Researcher: A tyrosine on one strand of our target, a SnoaL-like domain-containing protein from Pseudomonadota, lies against both of the first two helices of a 65-residue minibinder.

The target sequence is: MSTATSTLQQIAHIHRQWHKSIVERDLDGLMSLYAGHARFESPTILFVEPGNQTGILDGREAIRGFFSEGFRKLSDAFTHWYRTDVFHTDRKQLIWEYPRDTPSGDQTDLVEVMDIEHGLIVHHRVYWGWRGLQSLLKTVEATRRQS

The starting binder is: GEDEDEELIRRIVKAQFYQYLRNQKGINEKIVKKVMKSAVRQILEMGLFDEFTEEEREVIRKYLP

Modeller: That tyrosine is target Y127, flanked in the site by the target's acidic E41 and greasy helical residues such as L46, W130 and L137. Every structure and outcome here is a computer prediction, not a measurement. Each candidate is compared with the parent sequence, the best binder so far.

Researcher: What about Y to E at position 20 and I to M at position 31 of the binder?

Modeller: The pair is predicted to be deleterious. In the first helix, E20 still lies on target Y127, but puts a charge where a ring was. In the second, M31 keeps target V111 and trades H88 and I95 for E97. Either edit could be responsible.

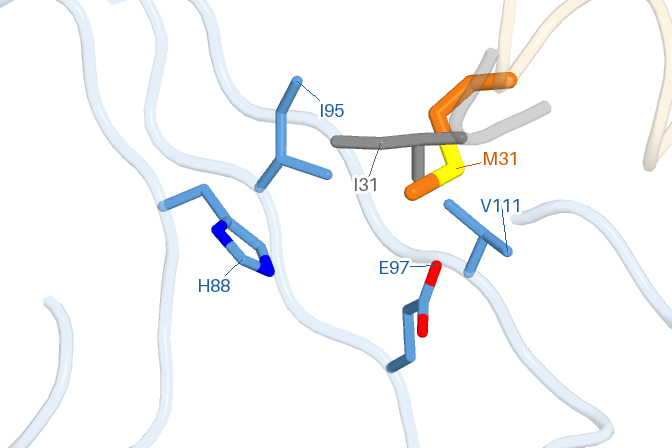
I to M at position 31 near target H88, I95, E97 and V111, with the old side chain gray, the new one orange and target residues blue. Throughout, dashed lines are the polar contacts of just the one model drawn; the discussion ignores those that don't recur across predictions.

Researcher: And G to D at position 1, L to A at position 8, R to P at position 22 and G to V at position 26?

Modeller: These are predicted to be strongly deleterious, leaving no reliable binding arrangement. The parent's L8 rests on target L46 and F47, and its R22 forms a salt bridge with target E41. Alanine offers less greasy surface, and proline is uncharged and disrupts helices, though neither is tested alone.

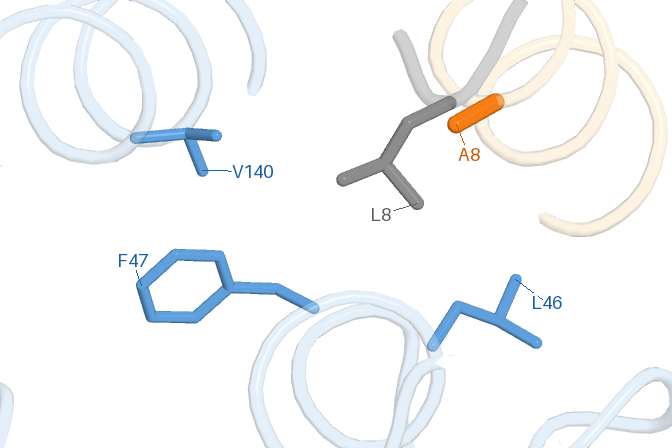
L to A at position 8, with target L46, F47 and V140.

Researcher: How do L to V at position 8 and R to L at position 22 fare?

Modeller: They are also predicted to be strongly deleterious, with the binder's placement uncertain. Leucine suits a helix, so the lost charge at 22 or the shorter reach at 8 seems a likelier cause.

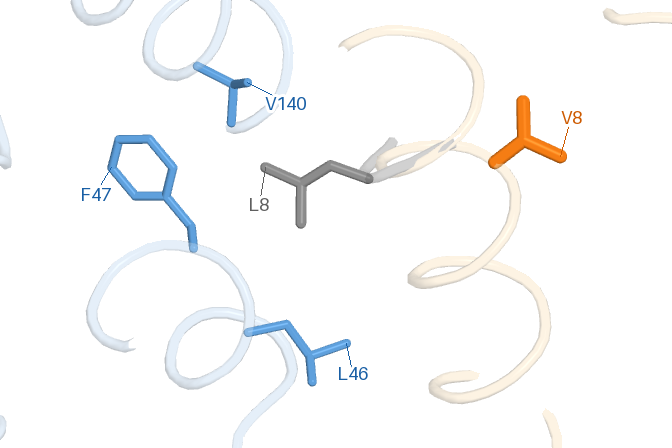
L to V at position 8, laid onto the parent's pose, with target L46, F47 and V140.

Researcher: Take Q to E at position 19 with Y to R at position 20.

Modeller: The predicted effect is strongly deleterious. Binder Q19, in the first helix, hydrogen-bonds to the target backbone at S42 and V126. E19 keeps only the V126 bond and brings negative charge close to target E41. That probably outweighs R20's new bond to the target's W128 backbone.

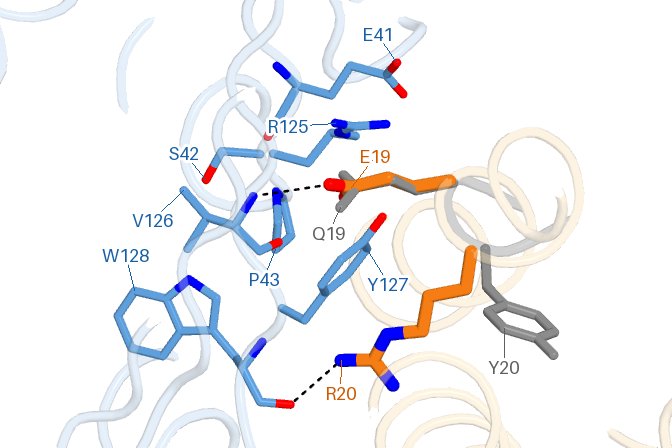
Q to E at position 19 and Y to R at position 20, with target E41, S42, V126, Y127 and W128.

Researcher: What of V to L at position 35 and E to L at position 45?

Modeller: Together they are predicted to be neutral, so the parent sequence stands. Along the second helix, L35 keeps target V111 and Y127 but leaves W128, while L45 touches target W130 as the glutamate did.

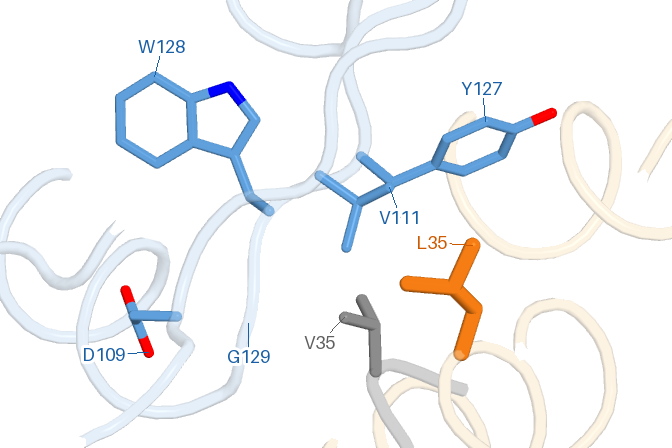
V to L at position 35, with target V111, Y127 and W128.

Researcher: Consider D to T at position 5, L to I at position 8, Q to L at position 19 and R to F at position 41.

Modeller: This candidate is predicted to be strongly deleterious. T5 reduces a salt bridge with target R144 to a hydrogen bond, I8 only grazes target L46, and F41 leaves target W130. L19's side chain cannot hydrogen-bond to the target backbone. The blame may be shared.

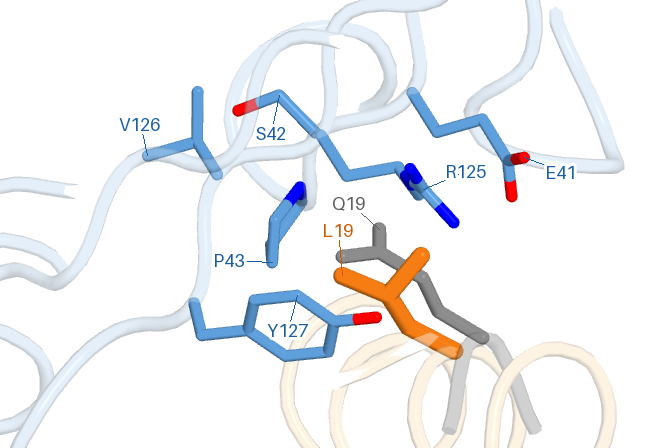
Q to L at position 19, with target E41, S42, V126 and Y127.

Researcher: And R to M at position 11 with R to Y at position 22?

Modeller: The prediction is strongly deleterious, and no dependable complex emerges. The parent's R11 lies on target L46 and hydrogen-bonds to Q53. Methionine mimics its greasy stem without the polar tip, and tyrosine cannot supply the salt bridge to target E41.

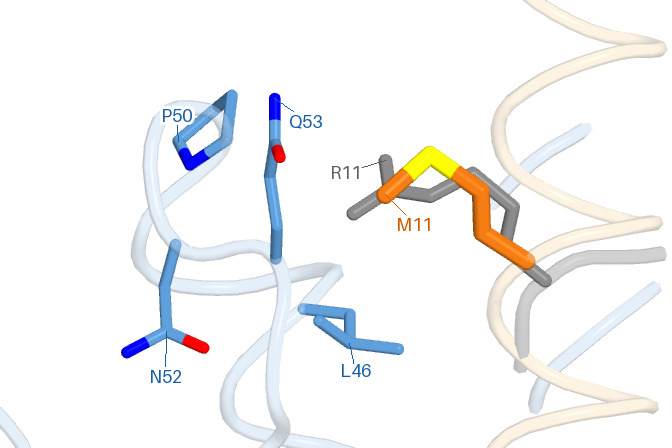
R to M at position 11, with target L46, N52 and Q53.

Researcher: What about E to M at position 4, R to I at position 11, Y to H at position 20 and N to K at position 28?

Modeller: That set is predicted to be strongly deleterious. M4 gives up a salt bridge with target R144, and I11 loses target Q53 and hardly reaches L46. H20 stays on target Y127, while K28, in the loop, makes only glancing contact. The lost polar links are plausible causes.

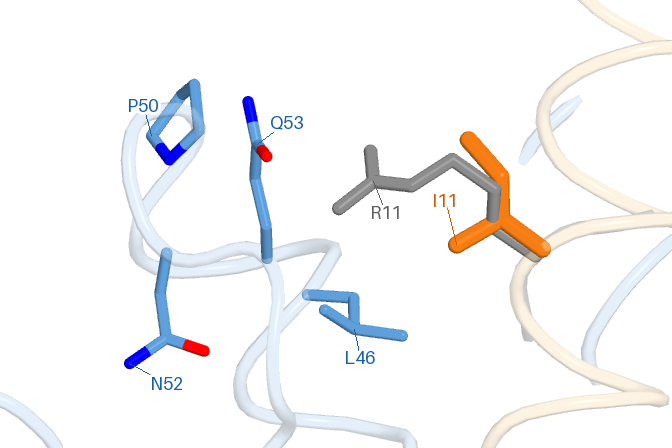
R to I at position 11, with target L46, N52 and Q53.

Researcher: How about Q to F at position 16 and Q to K at position 19?

Modeller: They are predicted to be strongly deleterious, with no trustworthy pose. Binder Q16 fits against target P43, Y127 and W128 and bonds to the W128 backbone, which a phenyl ring cannot do. Lysine might seem to suit target E41, but it does not rescue this pair.

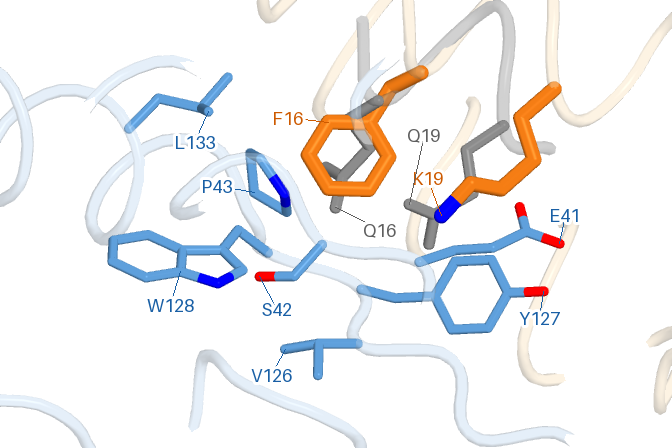
Q to F at position 16 and Q to K at position 19, with target E41, P43, Y127 and W128.

Researcher: Take R to N at position 22 and S to G at position 38.

Modeller: These are predicted to be deleterious. Short, uncharged N22 loses both target E41 and I56. In the second helix, G38 retains only a faint touch on target W130, where serine rested on G129 and W130.

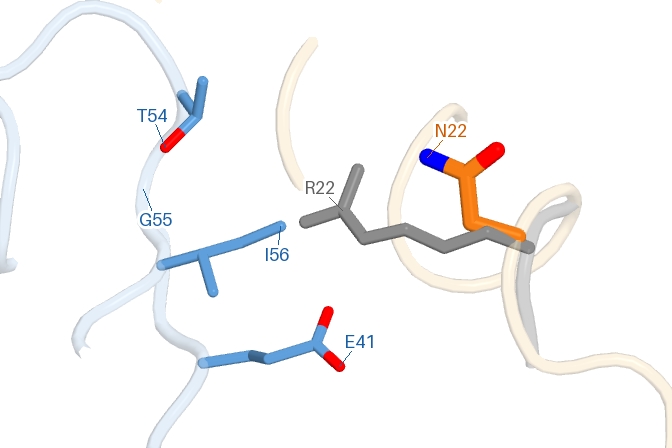
R to N at position 22, with target E41, T54 and I56.

Researcher: What of Q to V at position 16, N to Y at position 23, G to I at position 26 and S to F at position 38?

Modeller: The combination is predicted to be strongly deleterious, and the binder finds no convincing position. The edits remove the amides that bond to target W128 and E41, and add bulk near target Q93 and W130. Their effects cannot be separated.

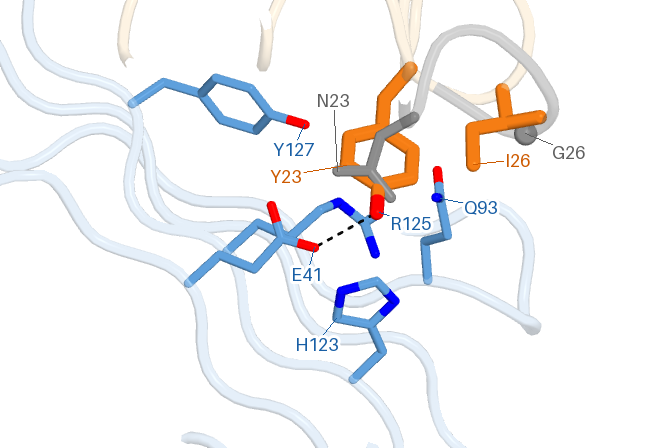
N to Y at position 23 and G to I at position 26, with target E41, Q93, R125 and Y127.

Researcher: And Y to L at position 20 with I to L at position 31?

Modeller: The predicted result is neutral, and the parent sequence stays. L20 still covers target Y127, suggesting that a ring is unnecessary there. L31 keeps target V111 and lets go of H88 and I95, so that loss alone may not explain the earlier methionine candidate.

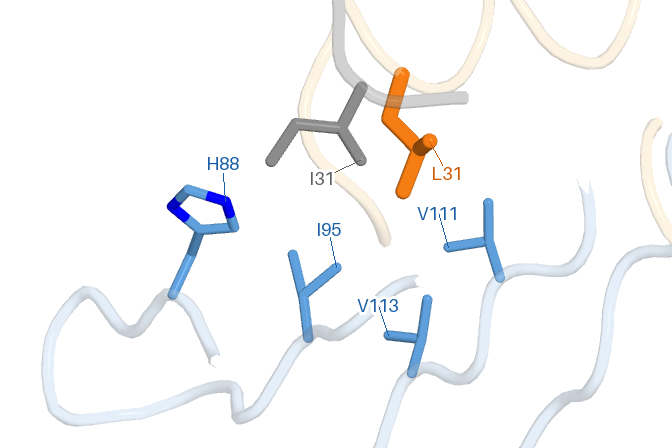
I to L at position 31, with target H88, I95 and V111.

Researcher: Consider I to K at position 9 and I to T at position 27.

Modeller: This pair is predicted to be beneficial, and both edits enter the parent sequence. In the first helix, K9 keeps isoleucine's contact with target L137 and adds a salt bridge to E141. T27, in the loop, largely withdraws from target Y127, so lysine is the likelier contributor.

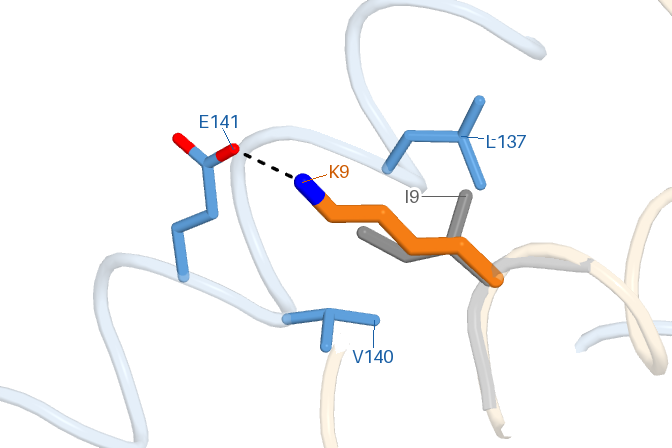
I to K at position 9, with target L137, V140 and E141.

Researcher: How do L to A at position 8 and R to Y at position 22 fare on this parent?

Modeller: They are predicted to be strongly deleterious. Where L8 sits against target L46 and V140, A8 scarcely reaches the surface, and Y22 loses target E41 and I56. These positions again look sensitive, though changed together.

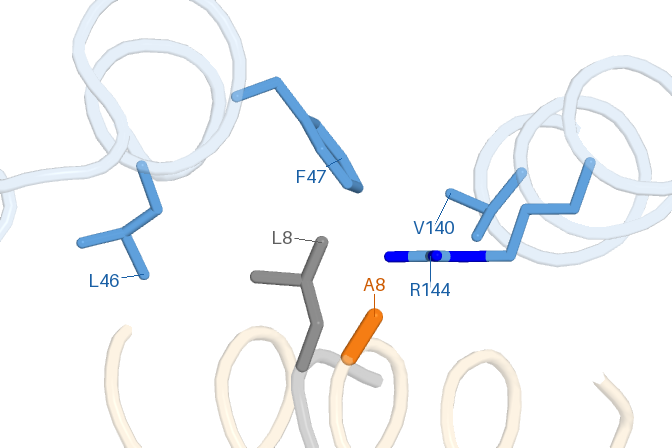
L to A at position 8, with target L46, F47, V140 and R144.

Researcher: What about I to Y at position 12 and I to V at position 31?

Modeller: These edits are predicted to be deleterious. Y12 fills a greasy target patch, including L46, F47 and L136, that isoleucine only brushes in this parent. V31 keeps just target I95, and binder D5 slips off target V140 and R144. Those losses may outweigh the extra packing.

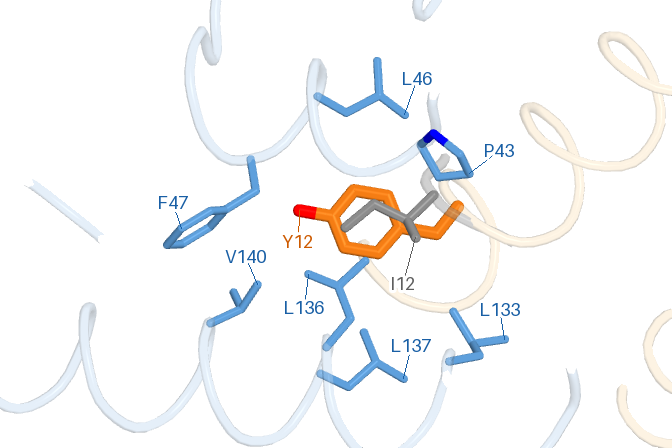
I to Y at position 12, with target L46, F47, L133, L136, L137 and V140.

Researcher: Take I to F at position 31, K to R at position 34, M to F at position 46 and E to A at position 58.

Modeller: The group is predicted to be beneficial and is carried forward. F31 lies against target H88 and I95. R34 gains a salt bridge with target D109, despite nearing the positive R100. F46 reaches target W130, where methionine had no lasting contact, and A58, in the third helix, stays off the interface. No single edit can claim the gain.

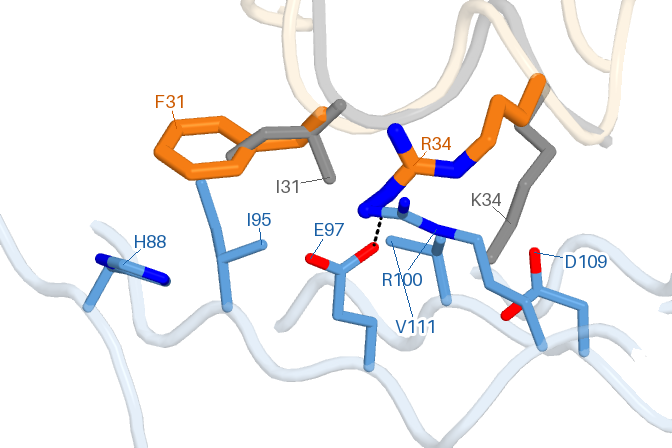
I to F at position 31 and K to R at position 34, with target H88, I95, R100 and D109.

Researcher: And G to K at position 26 with S to A at position 38?

Modeller: Both join the parent sequence, as the pair is predicted to be beneficial. K26 preserves the loop's backbone bond to target Q93 and adds a salt bridge to D115 and a hydrogen bond to H123, although target R125 is close. A38 exchanges a bond to the target's W130 backbone for snug contact with G129 and W130. Either could help.

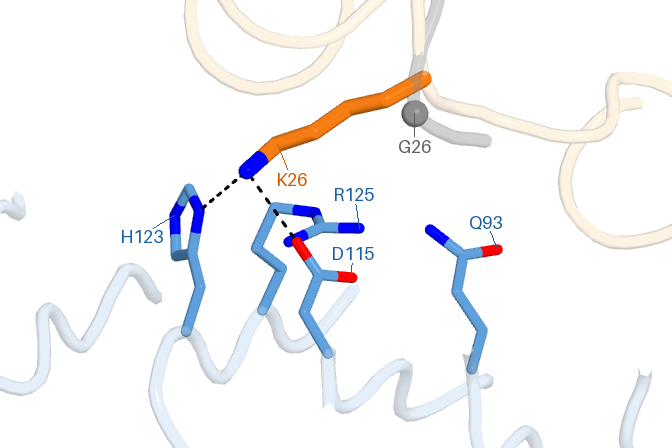
G to K at position 26, with target Q93, D115, H123 and R125.

Researcher: What of K to N at position 26 and F to W at position 46?

Modeller: This candidate is predicted to be neutral and is not kept. N26 hydrogen-bonds to target D115, hinting that a polar partner suffices without the charge. W46 rests on target L137, as F46 does in this parent.

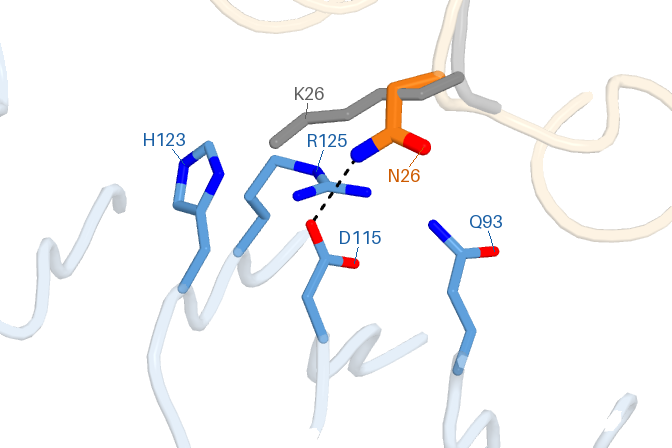
K to N at position 26, with target Q93, D115, H123 and R125.

Researcher: Which design is best overall?

Modeller: The parent sequence we now hold is predicted to be far better than the start, with a confidently modelled interface. It reads: GEDEDEELKRRIVKAQFYQYLRNQKKTNEKFVKRVMKAAVRQILEFGLFDEFTEEERAVIRKYLP

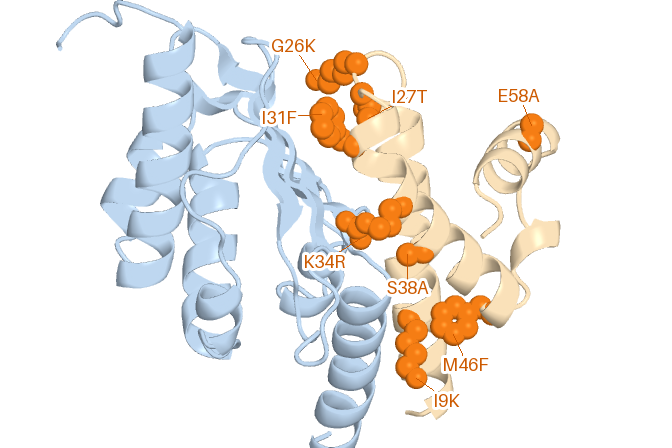
The whole final complex, with the target pale blue, the binder pale orange and side chains that differ from the start as orange spheres.

Researcher: So what does this target want from a binder?

Modeller: The predictions favor a first helix with glutamines at 16 and 19 bonding to the target backbone around Y127, R22 pairing with target E41, and R11 reaching target Q53. They favor leucine at 8 against target L46 and V140, and lysine at 9 spanning target L137 and E141.

Further along, they favor lysine or asparagine at 26 facing target D115, phenylalanine at 31 by target H88 and I95, arginine at 34 by target D109, a small alanine at 38 against target W130, and an aromatic at 46. Positions 20, 35 and 45 appear to tolerate leucine.

They argue against shortening or replacing L8, removing the arginines at 11 and 22, replacing the two glutamines, or placing an acid beside target E41. Since the edits all come in groups, each preference remains an inference.